Side-chain changes in a nanobody designed against an anti-sigma factor

The starting design was a 125-residue nanobody (VHH) modelled against a largely helical surface of an anti-sigma factor from an Actinomycetes bacterium. All structures and binding effects described here were inferred by computation, and none was observed experimentally.

Target sequence, possibly a single domain: MKTSTSASVDLALPLRKEYAQVLRLAVAGIASRLDFNWEQIEDIKLASEEAFLLVMQKKMDKNIHFNFLLRPDRIAVNVVNAHLGSFNMQSYEQKYSFFILTGLMDKVDVVPRNESYFDLKFVKKLY

Starting nanobody: QVQLVESGGGSVQAGGSLRLSCAASGSTSSISYMGWFRQAPGKEREGVAALITRSGRAYYANSVKGRFTVSLDNAKNTVYLQMNSLKPEDTALYYCAARTIYYDDGVYLGSSSYWGQGTQVTVSA

Backbone model:
Amino acid sequence: MKTSTSASVDLALPLRKEYAQVLRLAVAGIASRLDFNWEQIEDIKLASEEAFLLVMQKKMDKNIHFNFLLRPDRIAVNVVNAHLGSFNMQSYEQKYSFFILTGLMDKVDVVPRNESYFDLKFVKKLY
Amino acid sequence: QVQLVESGGGSVQAGGSLRLSCAASGSTSSISYMGWFRQAPGKEREGVAALITRSGRAYYANSVKGRFTVSLDNAKNTVYLQMNSLKPEDTALYYCAARTIYYDDGVYLGSSSYWGQGTQVTVSA
Repeated sequence: MKTSTSASVDLALPLRKEYAQVLRLAVAGIASRLDFNWEQIEDIKLASEEAFLLVMQKKMDKNIHFNFLLRPDRIAVNVVNAHLGSFNMQSYEQKYSFFILTGLMDKVDVVPRNESYFDLKFVKKLY
Repeated sequence: QVQLVESGGGSVQAGGSLRLSCAASGSTSSISYMGWFRQAPGKEREGVAALITRSGRAYYANSVKGRFTVSLDNAKNTVYLQMNSLKPEDTALYYCAARTIYYDDGVYLGSSSYWGQGTQVTVSA
């Protein structure tokens, strides 16, 4: 039985390392609503975890907010209003994480809200 | 806790090939990603290629797709970068990078990134 409409799931977690495991489990369950194969689900899980760790390393936010948008042909993951700091002046750790995100997902966008806060958006397509 | 040593850099004419190696030592069982970054003079360091160590699945920057191949020898904990059809624009200091992800009984304990000192690749016209 296919999902015939869009669905939206919001997940708010404490930005503590213990909750990265909770995120992985939630993403697996959410992404499994679509016909993603095992590698695609693993990609979505790893990308979501990379985003979690990237924001947690900034130590500015106490919580992280994920929004998952399910469409018939894709999942869109949005990390809402995350503190990423001065993006182009940071450690090679951030550069590594963003390179990995772009390898795991079909599209990655970093949308500024201000100098320090961003929406991080990434999409995995079925096809 | 992880040490990375690059080798295989050098000078080559455009159209030529080089093979870079990066040997990992120390706490290598926790390495989840290995790969290559490069930095040309006056430019920011950029990703070139990486792979997930458990599955061997590889990723490439668009500028090198079809020309470069990253591979892993698990027995030697060594990642390779085969660079073919080299262009002057590929001239850069190439860094090996590894990312560790630590778990204990399924509980996430942390992550770290490790970098080598770099190996120079120079491509003349």

Residues are numbered sequentially along each chain, without an antibody numbering scheme, and every change was made in the binder. At the start, binder framework residues F37, R45 and W115 covered a helical patch formed by target Y92, K95, Y96 and F99, while binder E44 paired with target K95. In CDR1, Y33 lay against target Y96 and I100. CDR2 formed salt bridges to target E42 and D43, and CDR3 reached across target E50 and E93 towards K17 and Q21.

Trial 1. R57K/L109E/S111G brought a predicted loss against the starting design. In CDR2, R57 had formed a salt bridge with target D43, close to the like charge of target K124, whereas L109 and S111 in CDR3 had only grazed the target. The variant could not be placed reliably, so its contacts were unknown and no single change could be blamed.

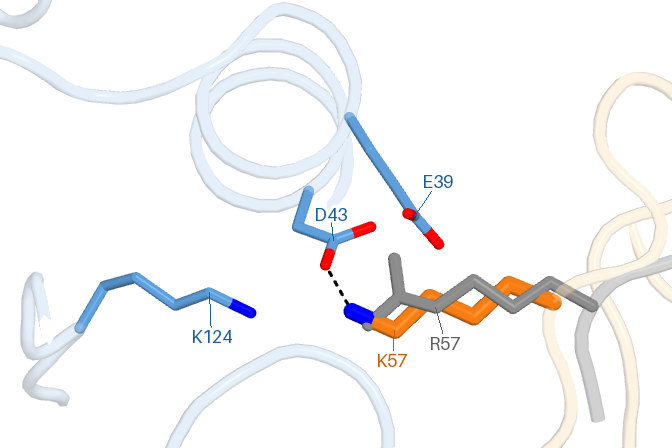
R57K with target E39, D43 and K124, showing the old side chain in gray, the new in orange and target residues in blue. Each close-up shows one of several predicted models, with close polar atoms joined by dashes; the description keeps to bonds found in a majority of the models.

Trial 2. S55T left predicted binding essentially unchanged. Neither serine nor threonine at this CDR2 position kept a steady contact with the target, so the added methyl group apparently had nothing to rest on. The starting design remained the working design.

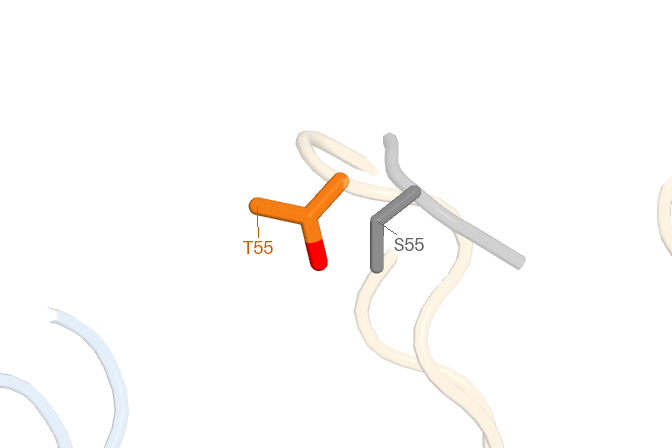
S55T, with no target residue near enough to draw.

Trial 3. M34L performed much like the working design in silico and was not kept. Both hydrophobic side chains at this CDR1 position only brushed target Y96. Elsewhere, a backbone hydrogen bond appeared from binder A97 to target Y96, while one from binder G106 to target Q21 disappeared.

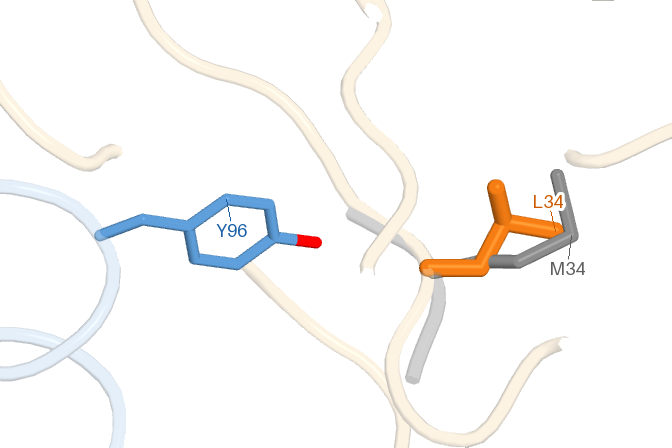
M34L beside target Y96.

Trial 4. L109A made no appreciable predicted difference and was set aside. Alanine, like leucine, lay at the fringe of target K17, suggesting that the larger side chain contributed little in this arrangement of CDR3.

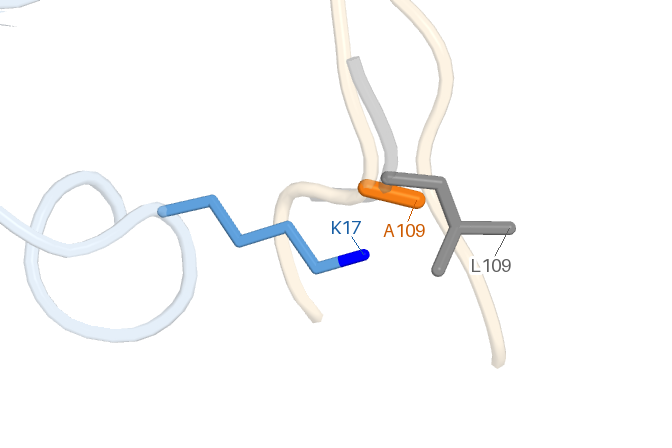
L109A beside target K17.

Trial 5. G106K/Y108L/S113G was computationally neutral and was not adopted. These CDR3 changes removed the hydrogen bonds from G106 to target Q21 and from S113 to target E93, along with the packing of Y108 on target K17, A20 and L53. None of the replacements held a steady contact. Binder I52 newly met target L104, but the contacts did not fully explain why so much could be given up.

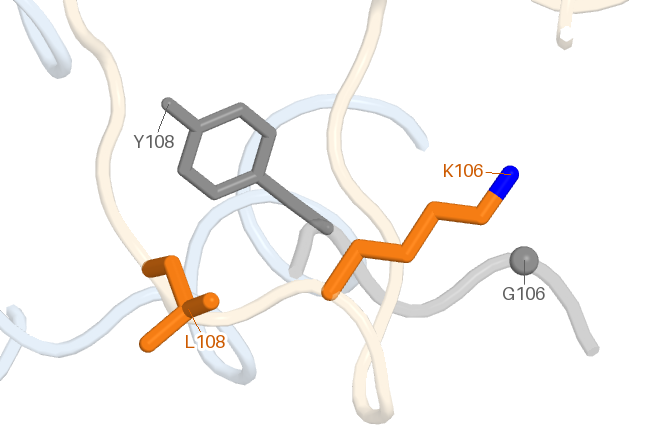
Y108L and G106K, with the old binder overlaid on the new pose and no target residue near enough to draw.

Trial 6. R99N underperformed in silico. This CDR3 arginine had bridged target E50 and E93 while packing against target Y96, and with asparagine no dependable binding arrangement emerged. A short, neutral amide probably could neither span the two carboxylates nor offset their charge.

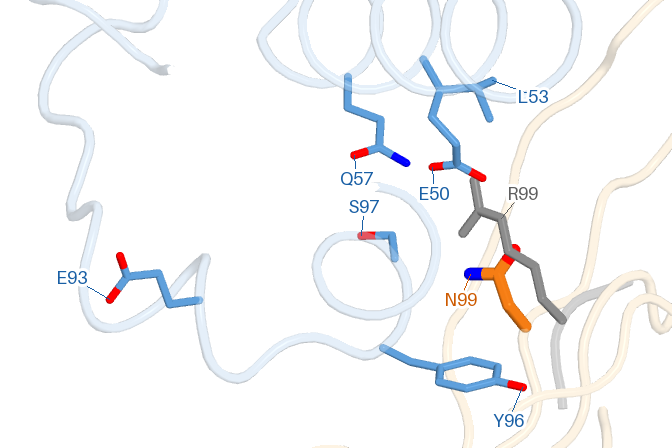
R99N among target E50, L53, Q57, E93, Y96 and S97.

Trial 7. M34K/V107S/S113Q gave a predicted loss. Binder M34 and V107 had made only glancing contacts, with target Y96 and Q21 respectively, and S113 had hydrogen-bonded to target E93. The variant's position on the target was uncertain. Position 34 usually faces the nanobody core, where lysine would be unfavorable, but the trial did not isolate that change.

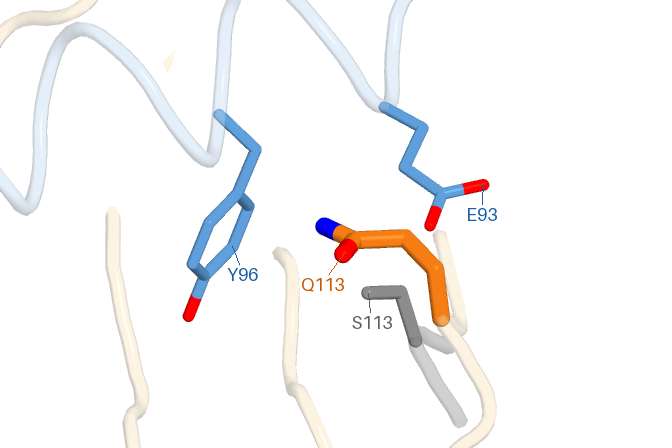
S113Q with target E93 and Y96.

Trial 8. V107G produced a predicted gain and became the working design. Valine in CDR3 had skimmed target Q21, and glycine lay just as lightly against target K17, E18 and Q21. The larger differences were elsewhere: binder I52 packed on target L104, binder I101 packed on target E50, and the backbone of binder A97 bonded to target Y96. Meanwhile, binder G106 lost its bond to target Q21, and binder Y108 left target A20 and L53. Glycine permits backbone angles that a branched residue resists, so it may have let the loop settle more favorably.

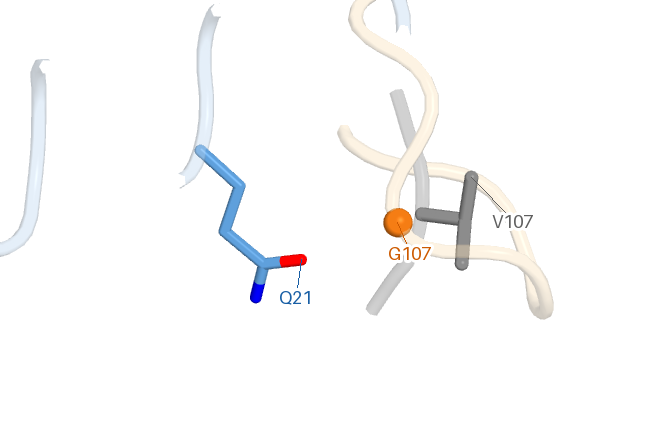
V107G beside target Q21.

Trial 9. S55T, now made on the V107G design, had no clear predicted effect. Serine had been marginally in touch with target E39, whereas threonine packed on target W38. That small contact at the edge of CDR2 seemed insufficient alone, and the working design stood.

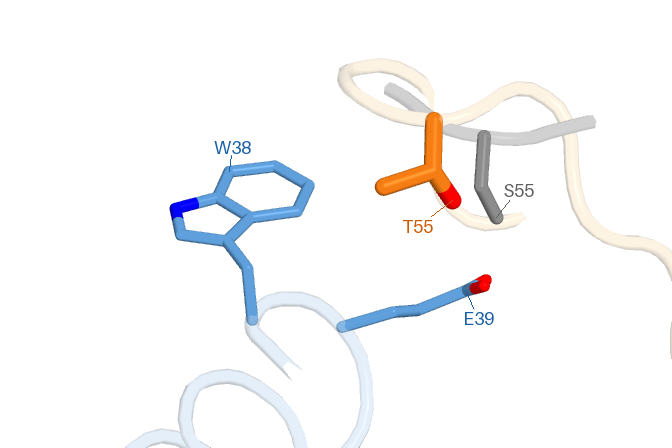
S55T with target W38 and E39.

Trial 10. R54S matched the working design in silico and was not retained. The CDR2 arginine's salt bridge with target E42 vanished, serine made no lasting contact, and binder I101 stopped packing on target E50. The bridge thus appeared dispensable, as exposed ion pairs often are when water competes for both partners.

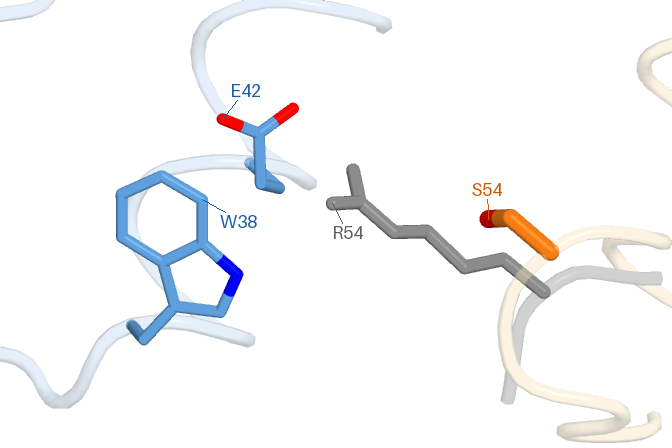
R54S with target W38 and E42.

Trial 11. R54S/S55T/G110E outperformed the working design in silico and replaced it. In CDR2, S54 exchanged the arginine's salt bridge for a hydrogen bond and packing with target E42, and T55 nestled against target W38, E39 and E42. In CDR3, where glycine had made no steady contact, E110 packed against target K17 and formed a salt bridge with it. Binder R57 also gained a hydrogen bond to the backbone of target G103, although binder A50 and I101 lost their packing on target F99 and E50. The new charge pair was a plausible contributor, since each CDR2 change had been neutral alone. However, G110E was never tested separately, and the two CDR2 changes may have cooperated.

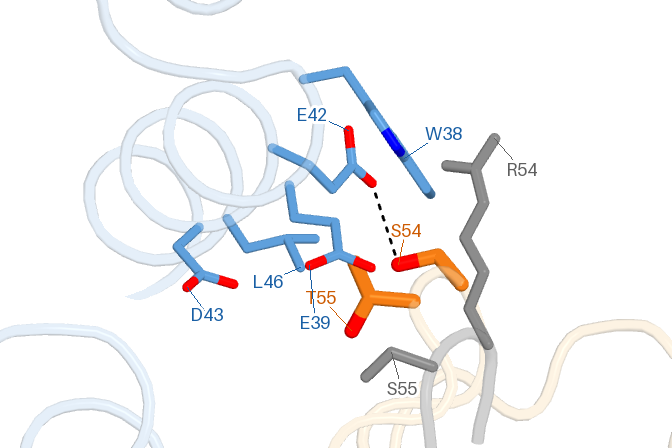
R54S and S55T with target W38, E39, E42, D43 and L46.

Trial 12. With I101G, the predicted loss was large. The CDR3 isoleucine had only lightly touched target E50 and L53, and glycine kept no steady contact. Binder R57 and Y103 lost hydrogen bonds to the backbone of target G103 and A20, and binder R99 no longer packed on target E50. New packing by binder Y33 and Y102 did not compensate. The isoleucine's own contacts hardly explained the outcome, so it may have served mainly to brace the loop.

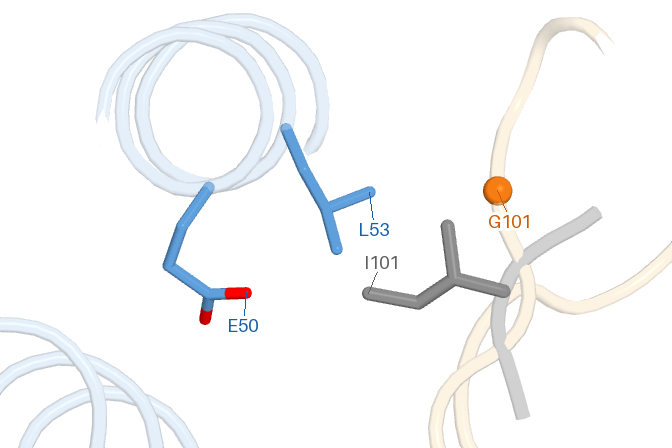
I101G with target E50 and L53.

Trial 13. G106S yielded neither a predicted gain nor a loss, and was not carried forward. Neither residue engaged the target steadily, and this part of CDR3 seemed to accommodate a small polar side chain without profiting from it.

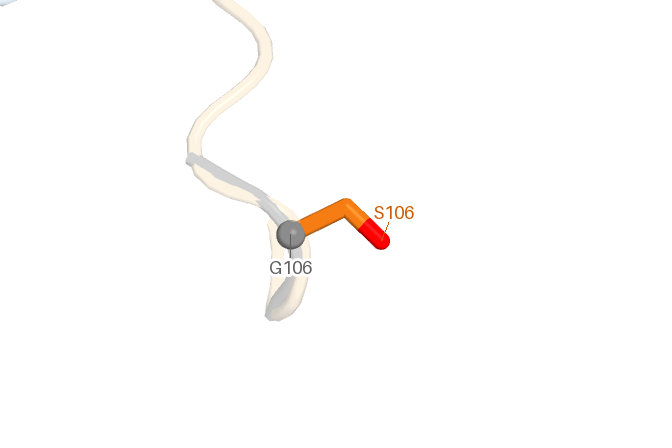
G106S, with no target residue near enough to draw.

Trial 14. Y33N gave a predicted gain and joined the working design. The CDR1 tyrosine had bonded through its backbone to target Y96 and packed on target I100. Asparagine kept both contacts, while adding a second hydrogen bond and packing with target Y96. Binder A50 regained target F99, binder Y59 bonded to that residue's backbone, and binder R99 packed on target I100. Binder S54 lost its hydrogen bond to target E42, and binder T55 and Y59 lost packing on target E42 and I100. The compact amide probably let the binder sit more snugly on this helix than the aromatic ring had.

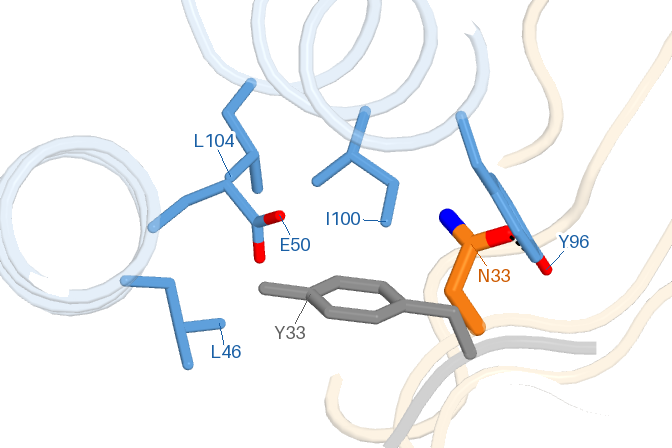
Y33N among target L46, E50, Y96, I100 and L104.

Trial 15. N33D/Y108R/L109H underperformed severely in silico. Aspartate preserved both hydrogen bonds to target Y96 but lost the packing on target I100. Binder Y108 had rested on target K17 and E18, whereas arginine merely grazed K17, a residue of like charge. Binder L109 had by now formed a backbone-to-backbone bond with target K17 and packed on target A20, E49 and L53; histidine only packed on K17. The whole binder shifted, losing further CDR2 contacts. Charge mismatch and lost hydrophobic packing were both plausible causes, but could not be separated.

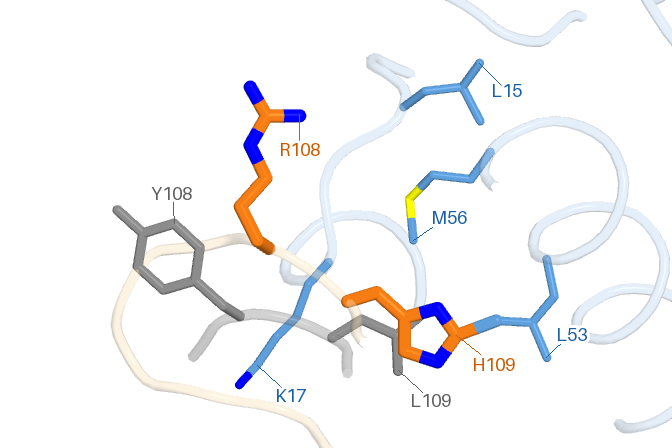
L109H and Y108R with target L15, K17, L53 and M56, the old binder overlaid on the new pose.

Trial 16. A large predicted loss followed R99F. Phenylalanine still packed on target Y96 and I100, but the salt bridges to target E50 and E93 and the backbone bond to target Y96 were gone. Binder N33 also lost its backbone bond and packing with target Y96, and binder E44 parted from target K95. Together with R99N, this suggested that neither polarity nor bulk could substitute for a long, positively charged side chain.

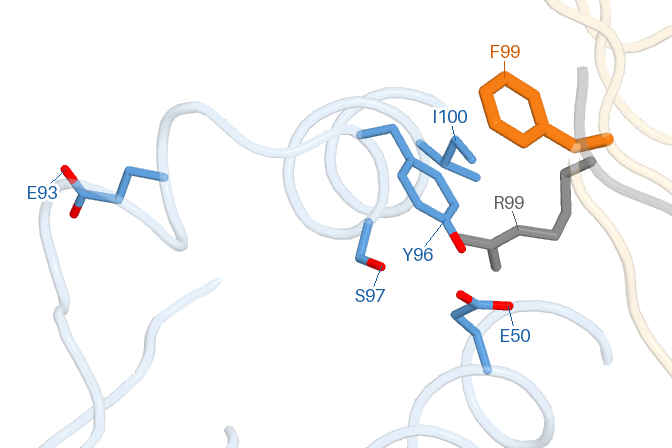
R99F among target E50, E93, Y96, S97 and I100.

Trial 17. A50I/Y59T/L109M underperformed the working design in silico. In CDR2, I50 extended alanine's contact with target F99 to target Y96 and I100, while T59 kept tyrosine's packing but lost its hydrogen bond to the backbone of target F99. In CDR3, M109 behaved much like leucine, touching target F52 in place of E49. Binder S54 and T55 recovered contacts with target E42, but binder N33 and A97 lost backbone bonds to target Y96, and binder R57 lost its bond to target G103. The extra bulk may have disturbed these bonds, although no change was isolated.

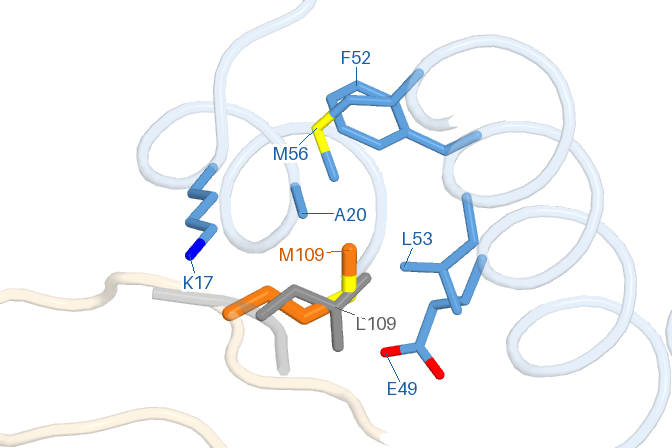
L109M among target K17, A20, E49, F52, L53 and M56.

The best design overall was that of trial 14, carrying Y33N/R54S/S55T/V107G/G110E. It far outperformed the starting design in silico, and its interface was predicted with confidence.

Final nanobody: QVQLVESGGGSVQAGGSLRLSCAASGSTSSISNMGWFRQAPGKEREGVAALITSTGRAYYANSVKGRFTVSLDNAKNTVYLQMNSLKPEDTALYYCAARTIYYDDGGYLESSSYWGQGTQVTVSA

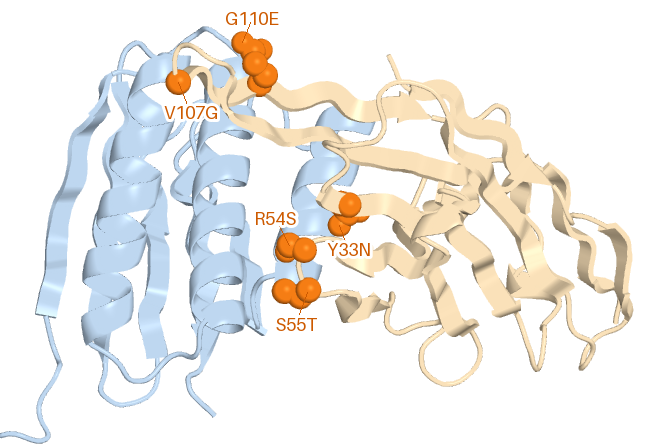
The final complex, with the target in pale blue, the binder in pale orange and side chains that differ from the start as orange spheres.

The predictions favored a binder anchored on the target helix bearing Y92, Y96, F99 and I100. Binder F37 and W115 supplied aromatic cover, N33 a small neutral hydrogen-bonding group, and A50 and A97 a close fit, while Y59 bonded to the target backbone. The clearest preference was for arginine at binder 99, between target E50 and E93. Binder E44, R57 and E110 added charge pairs with target K95, D43 and K17, though their individual worth was not established.

In CDR3, the models favored glycine at 107 and isoleucine at 101, with Y103 and L109 covering target A20 and E49. Binder positions 54, 55 and 106 tolerated the single changes tried. The predictions argued against removing the charge at 99 or the side chain at 101 and, less certainly, against combined changes that disturbed the hydrogen bonds to target Y96 or the packing near target K17.